# Substitutions in a minibinder against a Rieske domain protein

The target is a Rieske (2Fe-2S) domain-containing protein from Pseudomonadota.

Target sequence: MHQACAFARLCKAGDVADGQAIKVEKNGLTLAVFNIQGEYFVTNDTCTHGPGSLSEGYIEGDVVECDFHNGSFNIKTGEVVAPPCMIPLKTYKTRVEDGEVSIEIDGE

Starting binder sequence: SNFDLEKEVREFKEEMRREIYRRFPSEEAKELVEMDLEGFKRDIDYAGKFETREEFMRYANIDLDSMIKFLRRRFRREENQ

Modelled complex:
Amino acid sequence: MHQACAFARLCKAGDVADGQAIKVEKNGLTLAVFNIQGEYFVTNDTCTHGPGSLSEGYIEGDVVECDFHNGSFNIKTGEVVAPPCMIPLKTYKTRVEDGEVSIEIDGE
Amino acid sequence: SNFDLEKEVREFKEEMRREIYRRFPSEEAKELVEMDLEGFKRDIDYAGKFETREEFMRYANIDLDSMIKFLRRRFRREENQ
Repeated sequence: MHQACAFARLCKAGDVADGQAIKVEKNGLTLAVFNIQGEYFVTNDTCTHGPGSLSEGYIEGDVVECDFHNGSFNIKTGEVVAPPCMIPLKTYKTRVEDGEVSIEIDGE
Repeated sequence: SNFDLEKEVREFKEEMRREIYRRFPSEEAKELVEMDLEGFKRDIDYAGKFETREEFMRYANIDLDSMIKFLRRRFRREENQ
């Protein structure tokens, strides 16, 4: 038996401090899990412009700045905020239940 | 038209290589430059809409300036002036 739509568990909500992010590798994905004032957001970890890691980037408010070229993205929407980045981040439908952060997979 | 984006992209990539490879000659620095140039091309292909060379160069120089700042931090001792 299998579900038509499934969620993959990434981490404990408590693993990510407010204003911080961690890198999680799950199901062949490399992801950044952000905690922004108690809400959790998940994006691809790799900057779209270069090899920078967004979980290692600089976070201020809803914006993460890649440490490679200083391009930046809105964490909640994936939209580009500052150049030289032009391609939005992929974001994932995120759920927090029983203190666990998960994302929807197979929902492409 | 006088403005040819693909030509300008090619010429900028060659200038970036020429400028940066001389200043930061290690193979590690060169690899990072090539990764940047791949991203630069990818972003332009996705959403690069420029009507003039001046518009293109404003965007391109943001990339160059950011790359030089990064390389100076990472490879401080190897920079040739």

All structures and binding outcomes here are computer predictions, not measurements.

## Step 1: Y to W at position 59

This substitution in the binder's helix 3 is predicted to leave the complex about as stable as before. Tryptophan keeps the tyrosine's hydrogen bond to the target's P84 backbone and its packing on M86, but no longer packs on P84, which binder D63 now does. The starting sequence remains the working design.

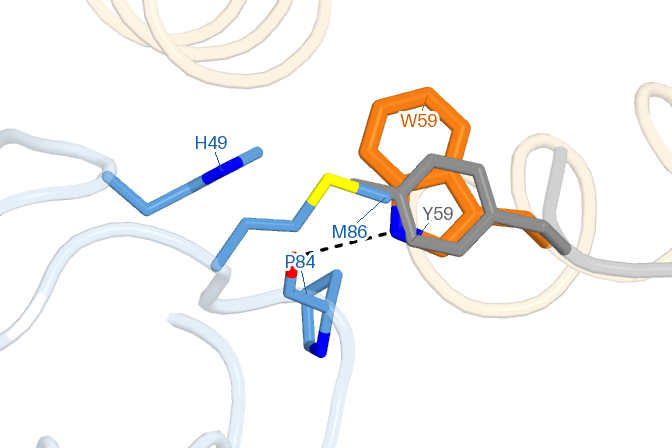
Y to W at position 59 near target H49, P84 and M86, with the old side chain gray, the new one orange and target residues blue. Dashes in these pictures mark polar contacts in a single prediction; the description keeps to bonds found in a majority of the models.

## Step 2: R to A at position 42, F to M at 50, F to W at 70

Together these are predicted to destabilize the complex. Alanine cannot reproduce the hydrogen bond from binder R42 to the target's T48 backbone, and tryptophan adds bulk where F70 rests on target F68. Loop residue F50 only grazes the target. No reliable arrangement emerges to show which substitution matters, and none is kept.

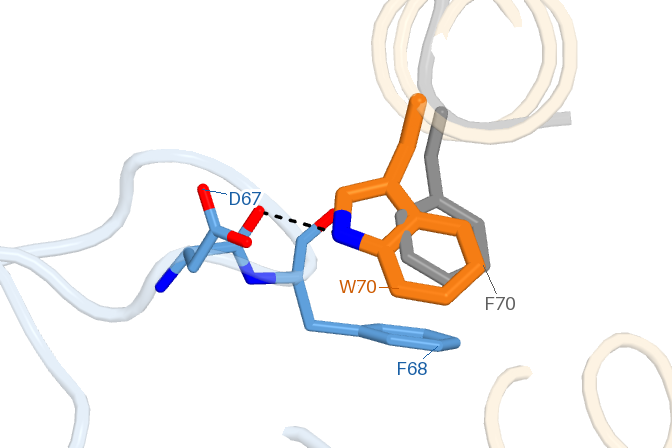
F to W at position 70, beside target D67 and F68.

## Step 3: D to G at position 43

Glycine here in helix 2 is predicted to stabilize the complex. The aspartate hydrogen-bonds to target H49 and packs on H49, M86 and I87, whereas glycine merely brushes the last two, and neighboring binder residues also lose packing. The contacts do not explain the gain, though burying a carboxylate against nonpolar side chains may cost more than its bond repays. G43 enters the working design.

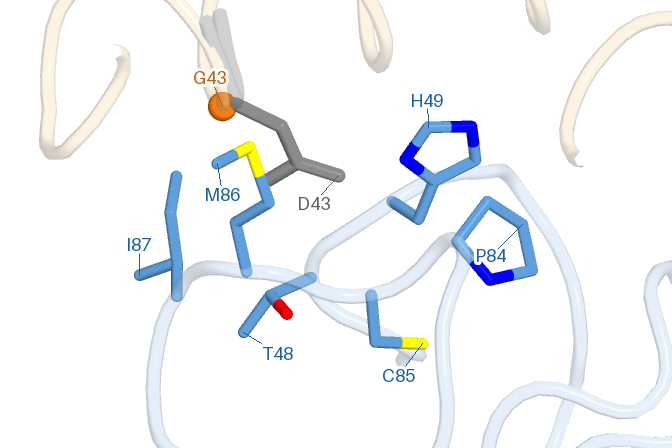
D to G at position 43, with target T48, H49, P84, C85, M86 and I87.

## Step 4: L to K at position 32, F to A at 40, R to K at 42, F to H at 50

A large destabilization is predicted, and the set is discarded. The binder cannot be placed with confidence, so any cause is inferred. Lysine puts a charge where L32 packs on target F68, and at position 42 it may not reproduce arginine's bond to the T48 backbone. Binder F40 and F50 make only marginal contact beforehand.

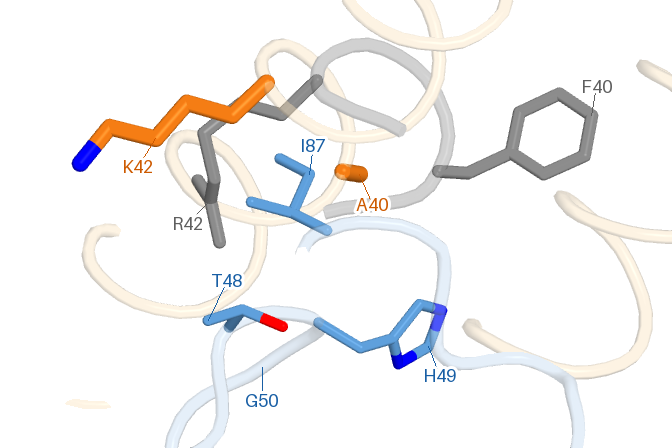
R to K at position 42 and F to A at position 40, near target T48, H49, G50 and I87.

## Step 5: F to M at position 40

Predicted stability is essentially unchanged. The flexible methionine in helix 2 packs on target H49, which phenylalanine hardly reaches, but the added contact brings no clear benefit. The working design keeps F40.

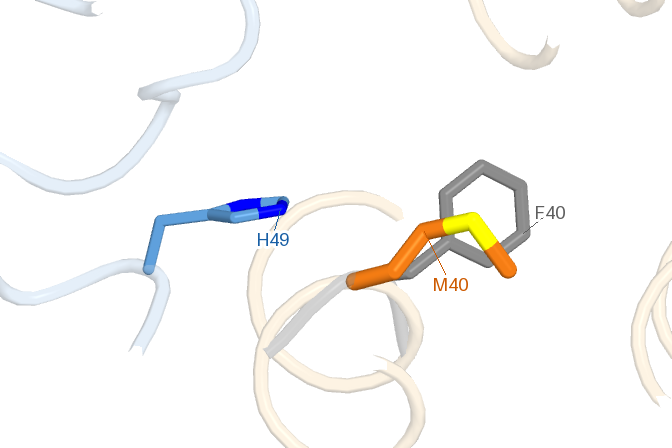
F to M at position 40, beside target H49.

## Step 6: M to I at position 35, Y to F at 46, F to I at 50

The combination is predicted to destabilize the complex and is dropped. Binder I35 still packs on target P51, and F46 on I87 and P88, while I50 loses a faint touch with M86. Elsewhere, binder Y59 gives up its bond and packing with target P84. That loss may outweigh new contacts from binder S66 to P84 and from R73 to target N70.

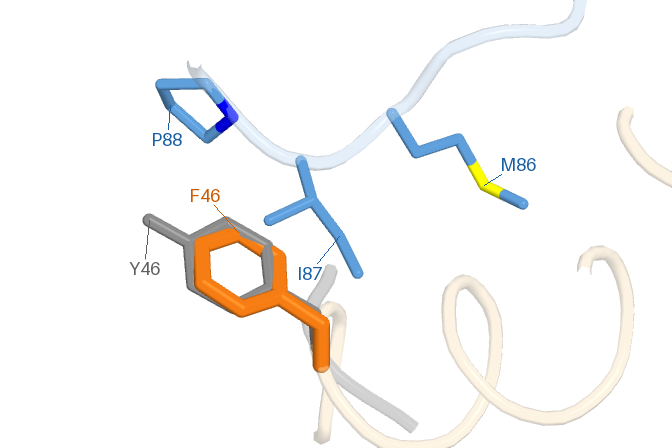
Y to F at position 46, with target M86, I87 and P88.

## Step 7: M to Q at position 67

This helix 3 substitution is predicted to stabilize the complex. Methionine packs on target F68, whereas glutamine packs on H69 and hydrogen-bonds to it. An amide of similar length probably suits the polar histidine ring. Binder Y46 and A47 also regain packing on target M86, and Q67 is carried forward.

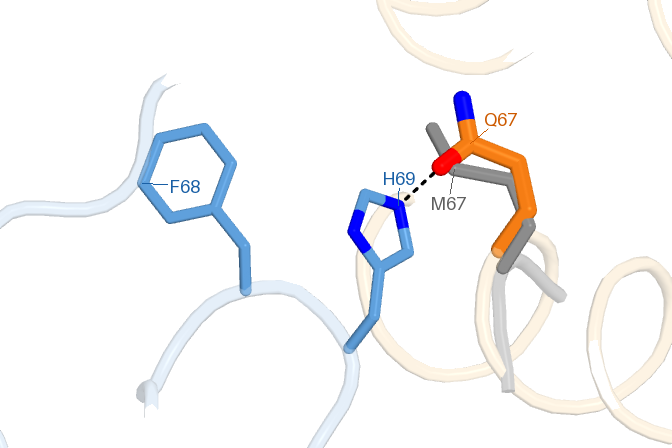
M to Q at position 67, with target F68 and H69.

## Step 8: L to N at position 32, M to H at 35, G to Q at 39, A to W at 47

These helix 2 substitutions are predicted to destabilize the complex severely, leaving no trustworthy binding mode. Polar groups replace the binder's nonpolar L32 and M35 near target P51, while much larger side chains replace G39 near target H49 and A47 against M86. Either mismatched polarity or crowding could be responsible. The working design stands.

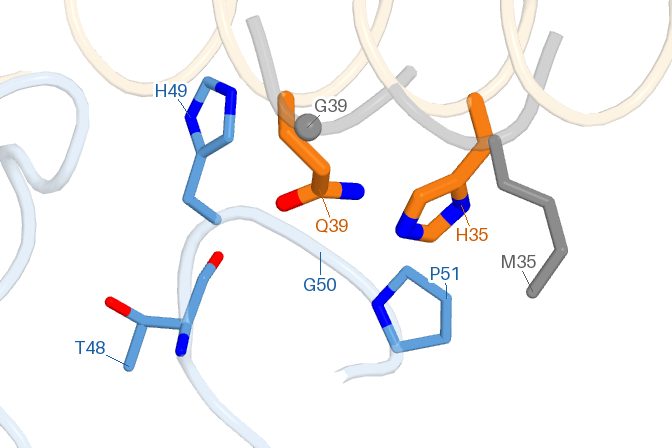
M to H at position 35 and G to Q at position 39, near target T48, H49, G50 and P51.

## Step 9: Y to W at position 46

The complex is predicted to be neither more nor less stable to any clear degree. Tryptophan in helix 2 covers the same target residues as tyrosine, M86, I87 and P88, suggesting that either ring serves this nonpolar patch. Y46 stays.

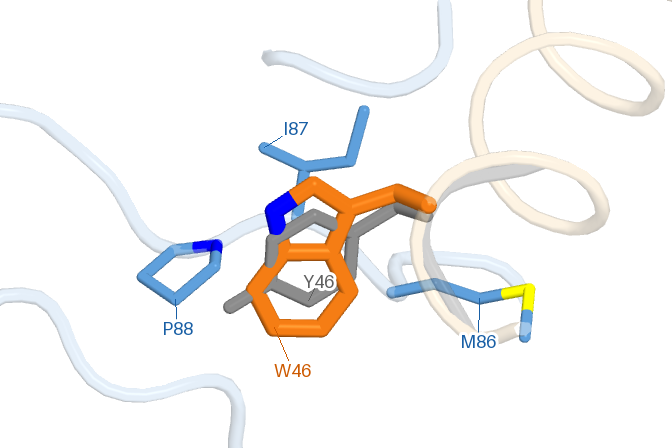
Y to W at position 46, against target M86, I87 and P88.

## Step 10: F to Y at position 40, G to N at 43, Y to N at 59, R to I at 74

The model predicts strong destabilization and finds no convincing placement. Asparagine restores a polar side chain at position 43 and removes the ring at 59 that lies on target P84 and M86. Both are plausible causes, although the substitutions at lightly engaged binder F40 and R74 cannot be excluded. None is retained.

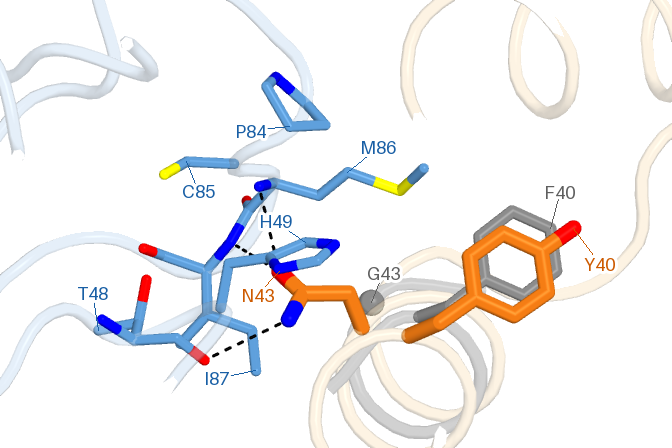
G to N at position 43 and F to Y at position 40, with target T48, H49, P84, C85, M86 and I87.

## Step 11: L to Y at position 32, M to L at 35, S to A at 66

This trio is predicted to stabilize the complex and joins the working design. Binder Y32 packs on target F68, which leucine by now only skims, and L35 preserves packing on P51. A66 still rests on target H69 without serine's hydrogen bond to its backbone, while binder Y46 and A47 lose packing on M86. Aromatic contact and alanine's preference for helices may both help, but their effects are not separated.

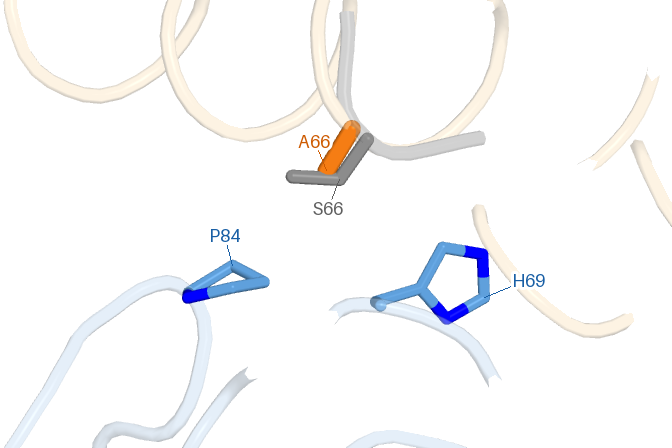
S to A at position 66, near target H69 and P84.

## Step 12: E to R at position 31, F to M at 40, Y to W at 59, R to G at 77

Further stabilization is predicted, and all four are adopted. Binder W59 keeps the bond to the target's P84 backbone and extends its packing from P84 and M86 to H49, while F50 settles on M86. M40 touches the target only lightly, and positions 31 and 77 make no lasting contact. Since W59 and M40 each make little difference alone in earlier designs, the gain may depend on context or on the other two substitutions.

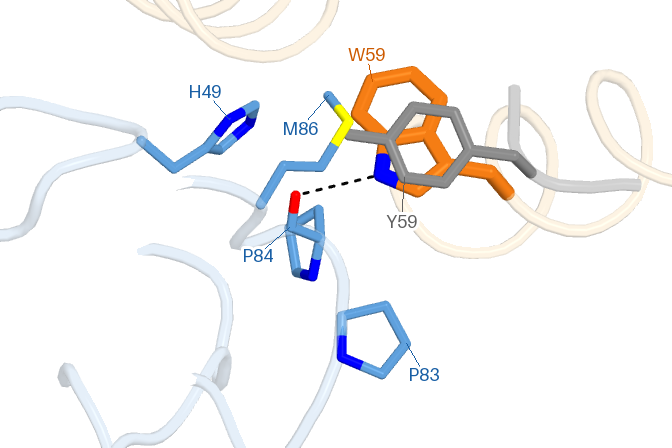
Y to W at position 59, with target H49, P83, P84 and M86.

## Step 13: R to I at position 42, I to L at 44, F to Y at 70, R to W at 73

The set is predicted to destabilize the complex sharply and is rejected. Binder R42 hydrogen-bonds to the target's T48 and H49 backbone, while R73 bonds to the D67 and F68 backbone and forms a salt bridge with D67. Nonpolar replacements cannot reproduce this network. Its loss seems likelier to matter than the milder changes at 44 and 70, but the modelled complex is too uncertain to tell.

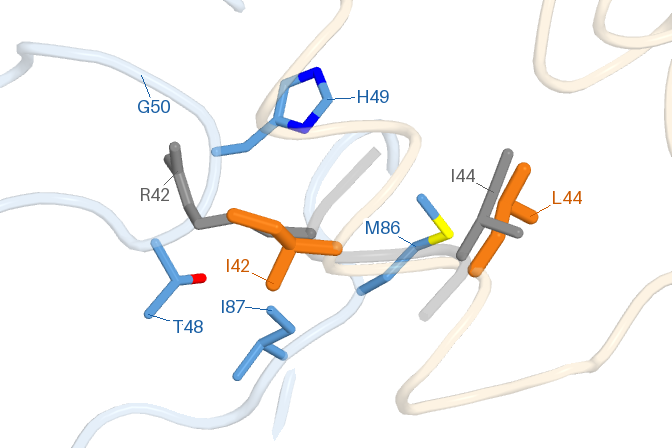
R to I at position 42 and I to L at position 44, near target T48, H49, G50, M86 and I87.

## Step 14: D to E at position 36, K to L at 49, A to E at 66, R to Q at 73

Heavy destabilization is predicted, with no dependable docking, so the working design is unchanged. Binder D36 bridges target H49 and H69, a geometry the longer glutamate may miss. E66 adds charge and bulk against H69, Q73 cannot form the salt bridge with target D67, and L49 replaces a lysine that packs on M86. Any of these could contribute.

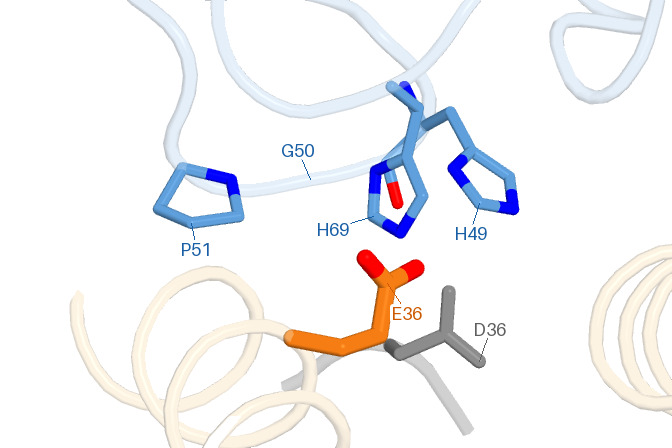
D to E at position 36, with target H49, G50, P51 and H69.

## Step 15: E to K at position 14

Reversing this charge has no appreciable effect on predicted stability. The position lies in the binder's helix 1, where neither side chain makes sustained contact with the target. E14 is retained.

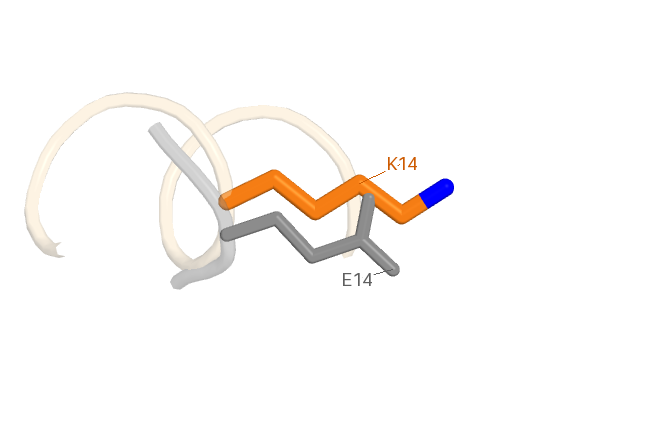
E to K at position 14, with no target residue close enough to be drawn.

## Step 16: I to W at position 44

Tryptophan here in helix 2 is predicted to destabilize the complex greatly. Like isoleucine, it scarcely meets target M86. However, binder W59 loses its packing on target H49 and R73 its bond to the F68 backbone, even as M40 and A47 gain packing. The bulky ring may shift the binder's helices, though these modest contact changes do not fully explain the result. I44 stays.

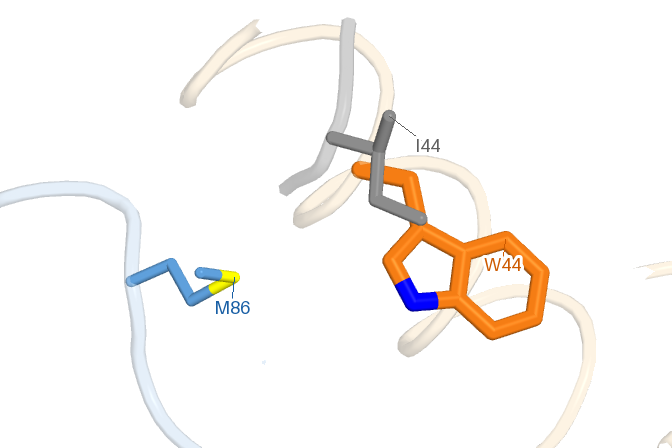
I to W at position 44, near target M86.

## Step 17: I to M at position 44, W to I at 59, I to F at 62

The predicted result is a much less stable complex, and the set is not kept. Binder M44 gains packing on target M86, and F62 reaches P84 as well as P83. However, I59 keeps only the M86 contact, losing H49 and P84, and binder R73 loses its bond to the F68 backbone. Removing the tryptophan is a plausible cause, but it is not isolated.

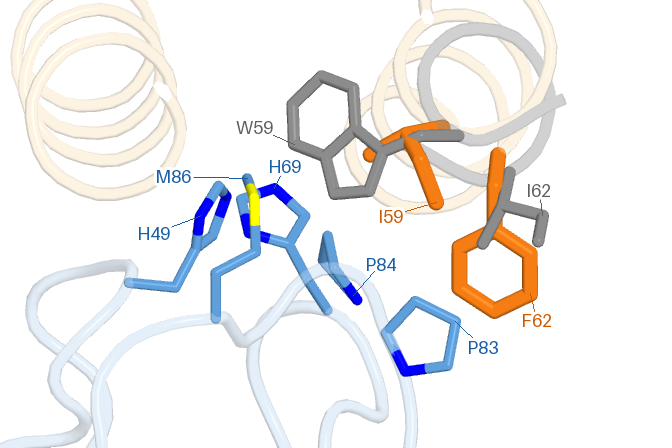
W to I at position 59 and I to F at position 62, with target H49, H69, P83, P84 and M86.

## The final design

The best design is the one from step 12, which also carries the substitutions of steps 3, 7 and 11. It is predicted to form a far more stable complex than the starting binder, with a confidently modelled interface.

Final binder sequence: SNFDLEKEVREFKEEMRREIYRRFPSEEAKRYVELDLEGMKRGIDYAGKFETREEFMRWANIDLDAQIKFLRRRFRGEENQ

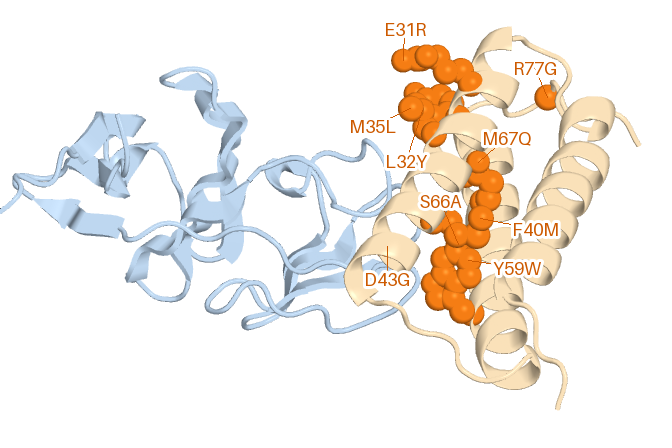
The final complex, with the target pale blue, the binder pale orange and side chains that differ from the start as orange spheres.

## What the target wants from a binder

The predictions favor polar partners for the target's histidines and loop backbone, presented by helices 2 and 3. Binder D36 bonds to target H49 and H69, D63 to H49, and Q67 to H69. Arginines at 42 and 73 hold the backbone around target T48 and D67, with R73 also pairing with D67's charge. Every set that replaces either arginine fares worse, although neither is tested alone.

The target's nonpolar surfaces are best matched in these models by rings and aliphatic side chains. Binder Y32 and F70 cover target F68, L35 meets P51, I62 meets P83, and F50 and K49 lie on M86. Position 46 accepts tyrosine or tryptophan against target I87 and P88, and position 59 suits the same rings, which can both pack and donate a hydrogen bond to the P84 backbone. Glycine is favored over aspartate at 43, and a small alanine suffices at 66.

The predictions argue against tryptophan at 44 and, less directly, against polar replacements at 32 and 35 or losing the ring at 59. Added contact alone does not reliably improve the predicted complex.